The target is a putative bacteriophage V tail protein from Avibacterium paragallinarum.

Target sequence: MPKNLTNALSEIKSLVNKGVQLYQAGKRAVDDVKNIVAVMRQLKTDPLSALNHLPQALSGLDQSLGAFSDLVGMRSVLDSVSPYLNAVGEFVQSGQAIYDTLSFAKTSFEQLDIADWDKGFAIADNALNEVIEHIDNLATTTAEMTAWVVLRNDEEENNENRD

Starting minibinder sequence: MSEDEELLIIAELLLDIYFNAKFIVDSGIVSRRTRRRLEEAAEELEEQIQEHVREMSEENREKFYEHFEEAEREYEERRREDERR

Predicted structure:
């Protein structure tokens, strides 16, 4: 069934490394949404400053969104590991959910009338809550993939009949 | 492929996975439960890496330590970038 332990480990290493990259991008995306909220709060007290910072805040969100687009091109069909790791599917789904959440939030902010800035806070709250939940799911699935690596490697050593 | 070569390849792969797990633990935006799971897995990885290093030849142990130094440098660079935002 598994063709080679080293091939399976190499594929999981690739997924775990991608998990770290997406985790970093997710943390930046949280900061990006918070920066948009900060700009929205300034509209009432210092609107000229707020308008000068808004494009930069949106650009930051756009950069963070780009990090998750690569996950769609990542085909993670790991025949040698998939039967034993439901976590791979959940990992991919969690990354896709972050992409969808950020994409929706970005479009919503771009279409928002500055006069309706109260609606922007609700959009930001929803985005923050969803992204944070999916970041934790990414870390959880990365932990599960990491744990599977440990169990699988230990099992292979014991099955060699003490060499 | 020899058993000695397999020990080195596996140890290097486990080490790379170890540093990635450690990065998520040290970065701090996960639930306490998830952090605990990652910490436990990292500890088990460390033990298995040490077992492989003890069993491999001196030649391959030297190669492993070269890989370890590179991985640690890359980890520290990644930490610094994460702190900058």
């Amino acid at each position: 069934m598994p063709k080679n332990l080293t091939n399976a480990l190499s594929e999981i290493k690739s997924l775990v490394n991608k998990g770290v990259q997406l985790y970093q991008a997710g943390k930046r995306a949280v900061d990006d949404v918070k920066n948009i909220v900060a700009v929205m709060r300034q509209l009432k007290t210092d609107p000229l400053s707020a308008l000068n910072h808004l494009p930069q805040a949106l650009s930051g969100l756009d950069q963070s969104l780009g990090a998750f687009s690569d996950l769609v091109g990542m085909r993670s069909v790991l025949d040698s590991v998939s039967p034993y790791l439901n976590a791979v599917g959940e990992f991919v789904q969690s990354g896709q959910a972050i992409y969808d959440t950020l994409s929706f939030a970005k479009t919503s902010f771009e279409q928002l009338d500055i006069a309706d800035w109260d609606k922007g806070f609700a959009i930001a709250d929803n985005a923050l809550n969803e992204v944070i939940e999916h970041i934790d799911n990414l870390a959880t699935t990365t932990a599960e993939m990491t744990a599977w690596v440990v169990l699988r490697n230990d099992e292979e050593e014991n099955n060699e009949n003490r060499d | 492929m020899s058993e000695d070569e397999e020990l080195l390849i596996i140890a290097e792969l486990l080490l790379d996975i170890y540093f990635n797990a450690k990065f998520i633990v040290d970065s701090g935006i996960v639930s306490r439960r998830t952090r605990r799971r990652l910490e436990e897995a990292a500890e088990e990885l460390e033990e298995q890496i040490q077992e492989h290093v003890r069993e491999m030849s001196e030649e391959n142990r030297e190669k492993f330590y070269e890989h370890f130094e590179e991985a640690e440098r890359e980890y520290e660079e990644r930490r610094r970038e994460d702190e900058r935002r």

Every structure and every effect on binding described here is computed rather than measured.

The first round makes the replacement E3R in the binder's first helix, where the glutamate has no lasting contact with the target. By the model, the variant is more likely to bind, and it becomes the incumbent. R3 forms a salt bridge with the target's E160, and binder Q48 settles against target N153. A positive charge probably suits this acidic end of the site.

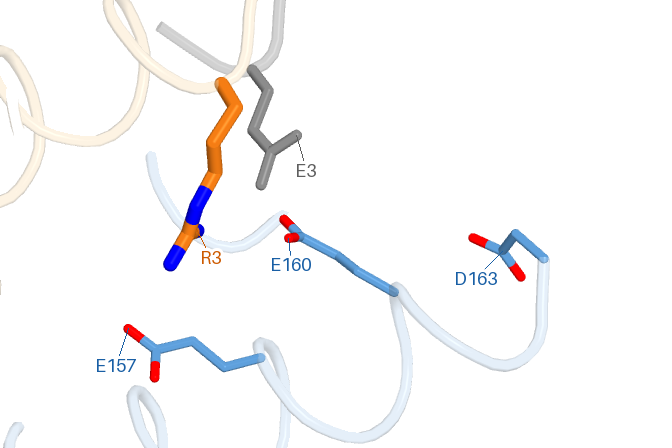
E3R near target E157, E160 and D163, with the old side chain in gray, the new one in orange and target residues in blue. Dashes in these pictures mark polar contacts in a single prediction; only those that persist from model to model count as bonds in the text.

Round two combines I9E, I29L and E44Y. Binder I9 rests on target T6, I29 in the loop lies against Y23 and K27 with a backbone hydrogen bond to Y23, and E44 in the second helix touches V150. The model finds this design less likely to bind, so the incumbent stays. All three positions keep their partners and Y44 adds a hydrogen bond to target D154, but binder I10 and I17 lose target L5 and V149, respectively. No single replacement can be blamed.

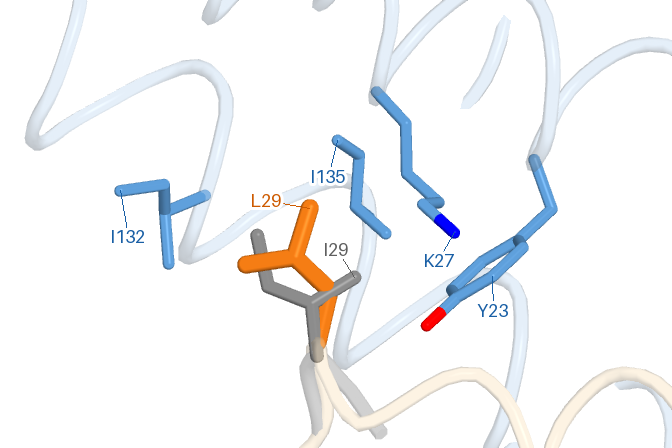
I29L with target Y23, K27, I132 and I135.

Next comes I17D, at a first-helix isoleucine that lies against the target's K13, V16, T146 and V149. Binding becomes far less likely in the model, and the replacement is dropped. No reliable bound arrangement emerges. Even with K13 nearby, burying a short, charged side chain in this largely nonpolar patch is probably costly.

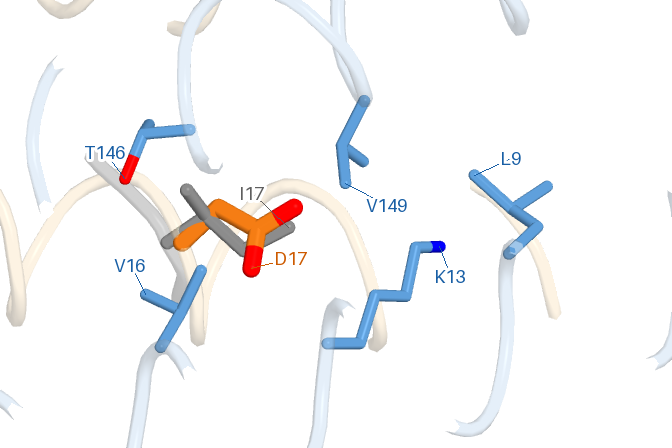
I17D among target L9, K13, V16, T146 and V149.

In round four, D82H replaces a third-helix aspartate that forms a salt bridge with target K27. The variant is less likely to bind, by the model, and is set aside. Histidine still touches the lysine, but the charge pairing is gone, which probably explains the loss.

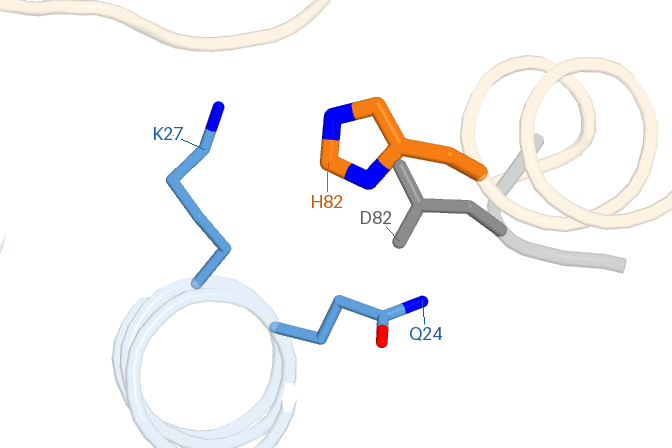
D82H beside target Q24 and K27.

Round five brings L7R, A21L and R78K. In the first helix, L7 has no persistent partner and A21 just grazes target T146, while R78 in the third helix leans on target V20. Together they make predicted binding more likely, and all three are carried forward. L21 now sits firmly against T146, K78 only brushes V20 and Q24, and R7 has no steady contact in this structure. Better filling beside T146 is a plausible reason, though it is not tested alone.

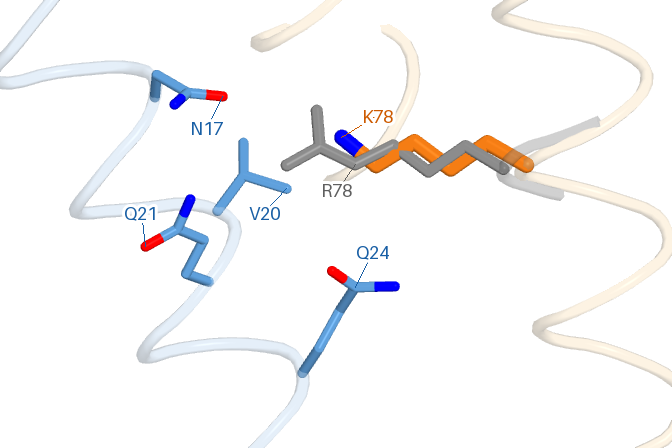
R78K near target N17, V20, Q21 and Q24.

Round six tries I29F alone, at the loop isoleucine that touches target Y23 and K27. The model rates this design more likely to bind, and it takes over as incumbent. Phenylalanine keeps those contacts and the backbone hydrogen bond, and also reaches the target's V30 and I135. The ring seems to cover nonpolar surface that isoleucine leaves unused.

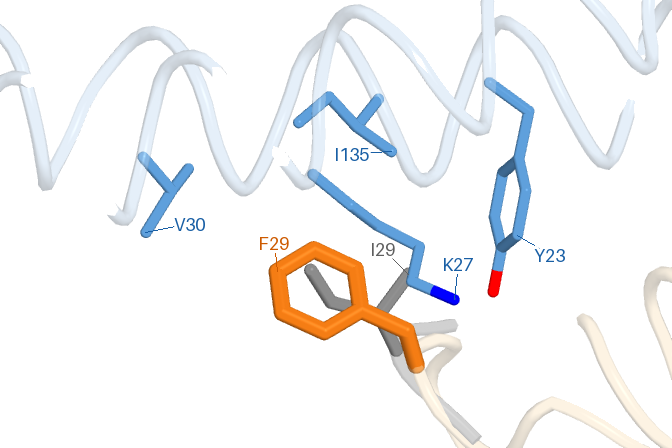
I29F with target Y23, K27, V30 and I135.

The following round makes F23N in the first helix, where the binder's ring lies across target V20 and Q24. This variant is far less likely to bind, by the model, and the phenylalanine stays. N23 holds no steady contact, presumably because it is too short and polar to cover the same surface.

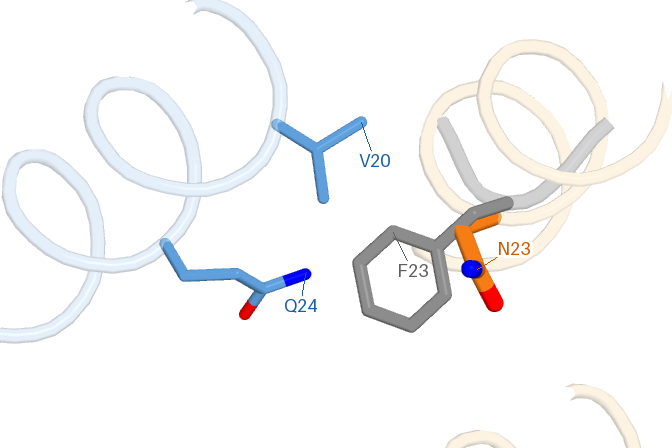
F23N opposite target V20 and Q24.

Round eight combines I9V, S27T and E55R. Binder I9 touches target T6, S27 rests against and hydrogen-bonds to target Y23, and E55 in the second helix has no regular partner. The result is more likely to bind, according to the model, and becomes the incumbent. T27 keeps the hydrogen bond, while V9 and R55 only skim target T6 and E157, respectively. Turning a negative charge positive near E157 may help, but the contacts offer no clear explanation.

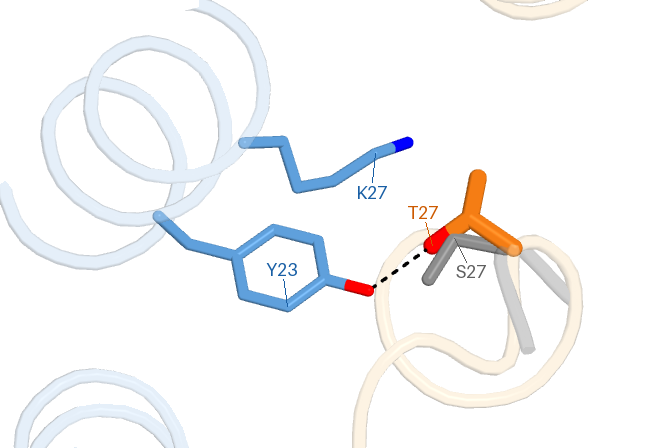
S27T beside target Y23 and K27.

In round nine, L45M replaces a second-helix leucine in faint contact with target V149 and V150. The modelled likelihood of binding is about the same, so the incumbent is kept. Methionine reaches target T146 and binder L21 gains target A143, while binder R37 no longer lies against target E144. These small shifts may cancel.

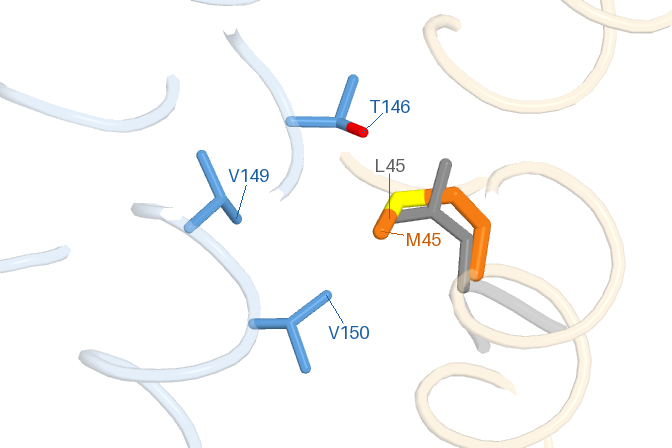
L45M near target T146, V149 and V150.

Round ten makes N20L, where the binder's asparagine sits against target V16 and V20. The model sees the variant as about equally likely to bind, and it is not adopted. Leucine keeps both contacts and adds target N17. The position apparently accepts either a polar or a nonpolar side chain of this size.

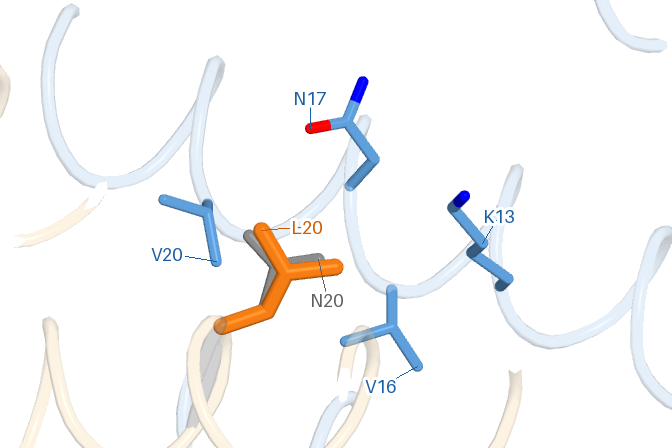
N20L with target K13, V16, N17 and V20.

Round eleven tries I17L, V30I and Q48N. Binder I17 contacts target K13 and V16; V30, in the loop, lightly touches Y23, D136 and A139; and Q48, in the second helix, rests on N153 and hydrogen-bonds to it and to D154. By the model, the combination is less likely to bind, and it is discarded. L17 and I30 keep the same partners. N48 retains the hydrogen bonds but no longer nestles against N153, and binder R37 loses its close fit with target E144. Slightly poorer shape matching could be responsible, though the cause cannot be pinned to one position.

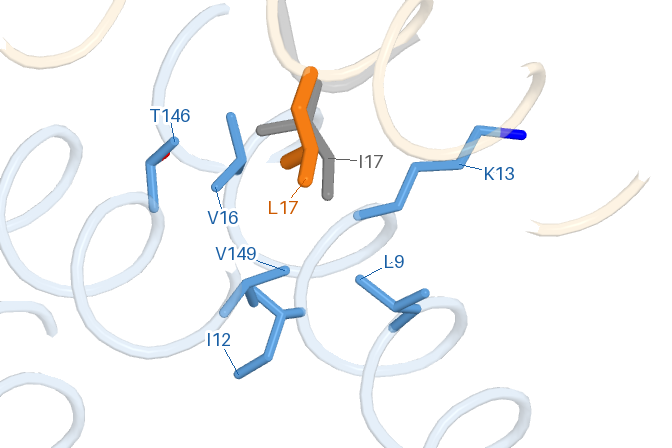
I17L among target L9, I12, K13, V16, T146 and V149.

Then comes L13E, at a first-helix leucine that touches target L9. The predicted chance of binding hardly moves, and the incumbent stands. Glutamate keeps the L9 contact and forms a salt bridge with target K13. The new pairing may only repay the cost of putting a charge beside a nonpolar residue.

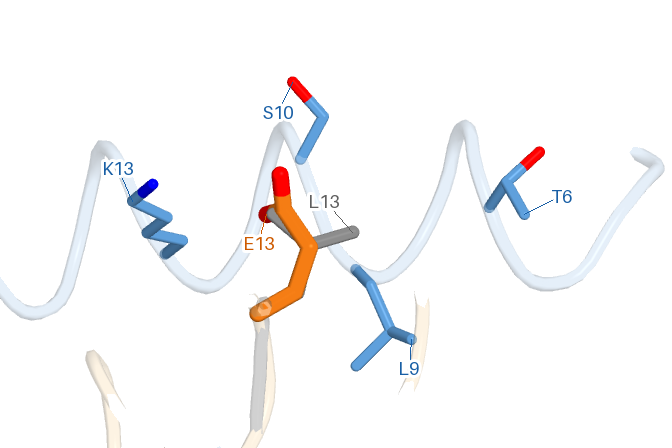
L13E near target T6, L9, S10 and K13.

Round thirteen joins I17W, S31H and T34L. Binder I17 lies against target K13 and V16. S31 in the loop hydrogen-bonds to D136 through backbone and side chain, and T34 in the second helix hydrogen-bonds to D136 and T140 while touching A139. The model makes this design far less likely to bind, and none of it is kept. There is no trustworthy complex to inspect. Losing both small hydroxyl side chains near D136 could be the cause, as could crowding by tryptophan.

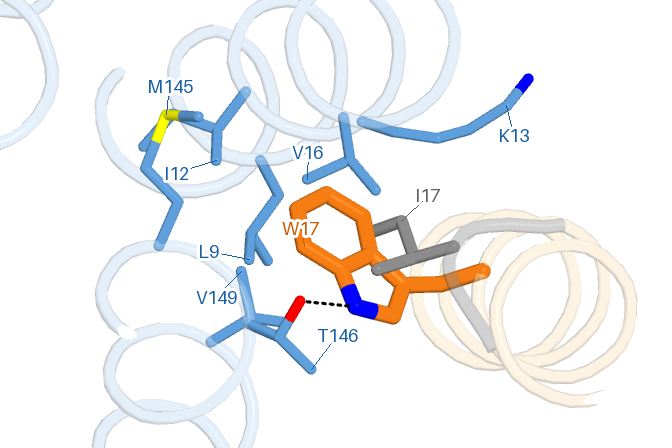
I17W among target L9, I12, K13, V16, M145, T146 and V149.

Round fourteen makes E6L, F23A and L38R. Binder E6 grazes target T6, F23 covers V20, Y23 and Q24, and L38 in the second helix sits on A143. Binding is far less likely, by the model, so the incumbent remains. The model cannot place this variant with confidence. Removing the ring at binder position 23 fits the F23N result, but putting a long, charged arginine against target A143 may also contribute.

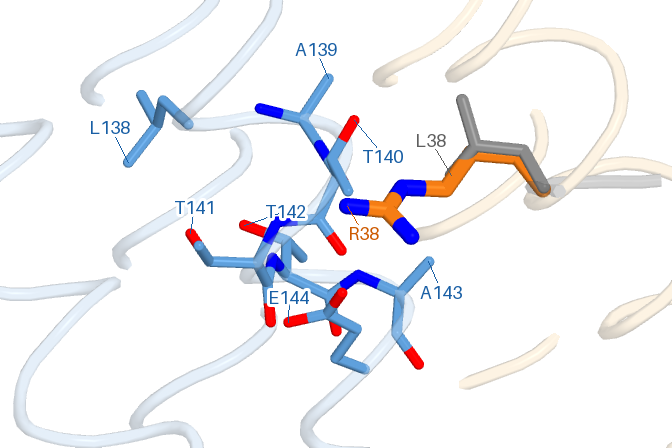
L38R, with the variant laid onto the earlier design's pose, near target A139, T142, A143 and E144.

In round fifteen, V30A shortens the binder's loop valine, which makes only glancing contact with target Y23, D136 and A139. The variant is far less likely to bind in the model and is rejected. A30 makes a backbone hydrogen bond to Y23, but contacts elsewhere vanish: binder F23 with target Y23, I10 with L5, and the incumbent's salt bridge from R7 to E160. Valine's own contacts hardly explain so large an effect; it may brace the loop and so help seat the whole binder.

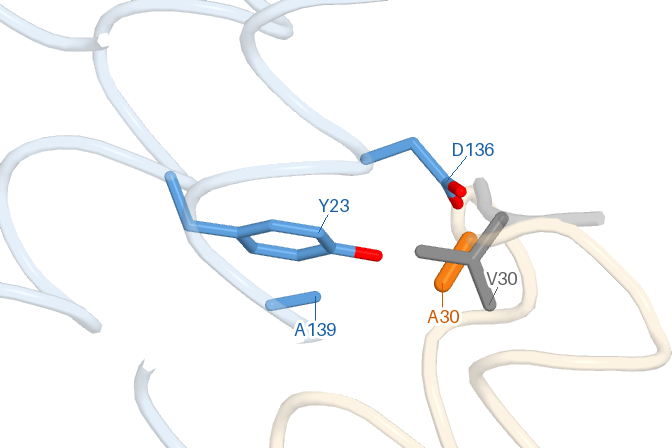
V30A with target Y23, D136 and A139.

Round sixteen combines E6K, I17W and F23Q in the first helix. Binder E6 brushes target T6, I17 meets K13 and V16, and F23 spans V20, Y23 and Q24. By the model, this design is far less likely to bind, and it is not carried forward. K6 pairs with target E160 while binder R7 loses that bridge. W17 extends to T146 and V149, but binder I10 and L13 lose target L5 and L9, respectively, and Q23 only skims V20 and Q24. The missing phenylalanine is again a suspect, and tryptophan may wedge the helix away.

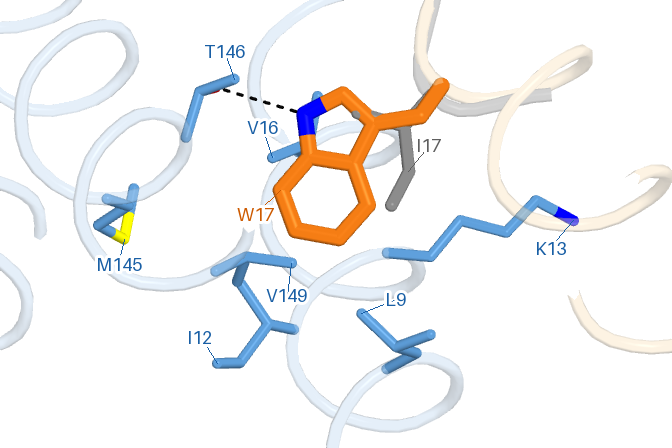
I17W with target K13, V16, T146, V149 and their neighbors.

Round seventeen tries L14I, T27I and Q48Y. Binder L14 touches target L9, T27 hydrogen-bonds to Y23, and Q48 hydrogen-bonds to N153 and D154. The model judges the variant less likely to bind, leaving the incumbent in place. I14 adds target V149, I27 rests on Y23, and Y48 lies against V150 and N153, but the hydrogen bonds at binder positions 27 and 48 disappear. The added nonpolar contact probably does not make up for them.

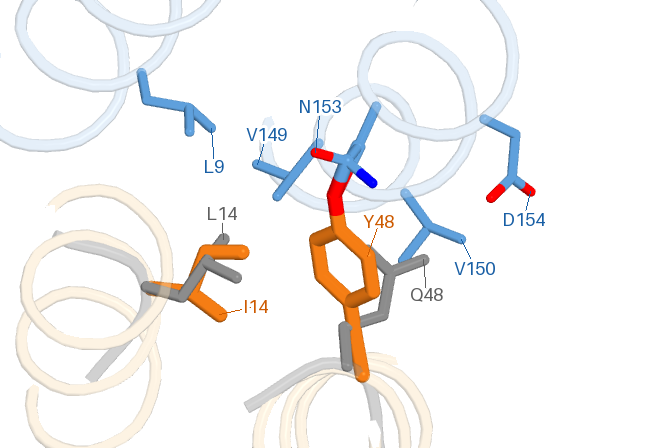
Q48Y and L14I near target L9, V149, V150, N153 and D154.

The best design overall is the incumbent from round eight, carrying E3R, L7R, I9V, A21L, S27T, I29F, E55R and R78K. By the model, it is far more likely to bind than the starting design, and its interface is predicted with confidence.

Final sequence: MSRDEERLVIAELLLDIYFNLKFIVDTGFVSRRTRRRLEEAAEELEEQIQEHVRRMSEENREKFYEHFEEAEREYEEKRREDERR

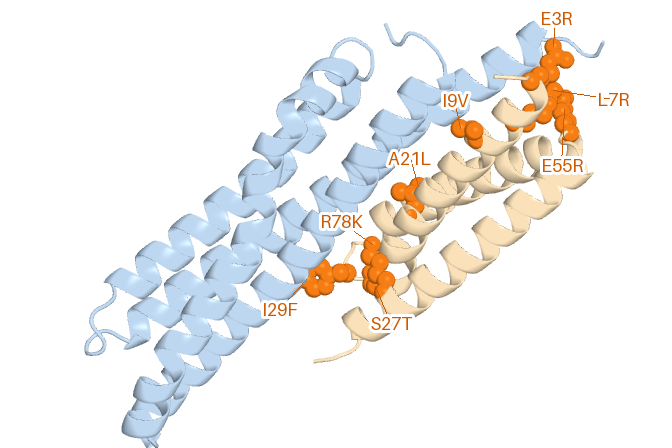
The final complex, with the target in pale blue, the binder in pale orange and side chains that differ from the start as orange spheres.

The predictions favor a binder that lays a nonpolar stripe along the target's helices. Binder I10, L14, I17, L21, I24 and L38 cover the surface around target L9, V16, V20, A143 and T146. Single replacements give the clearest support to isoleucine at binder position 17, phenylalanine at 23 and 29 on the surface around target Y23, and valine at 30. Binder positions 13, 20 and 45 appear more tolerant.

Around that stripe, the predictions favor matched polar partners: D82 for target K27, and an arginine near the binder's N-terminus for target E160, a role R7 fills in the final structure. The hydrogen bonds from binder S31 and T34 to target D136, T27 to Y23, and Q48 to N153 and D154 also look worth keeping, though these positions were changed only in combinations. The changes to avoid, by the model, are burying an acid at binder position 17, removing the ring at 23, shrinking the side chain at 30 and giving up the charge at 82.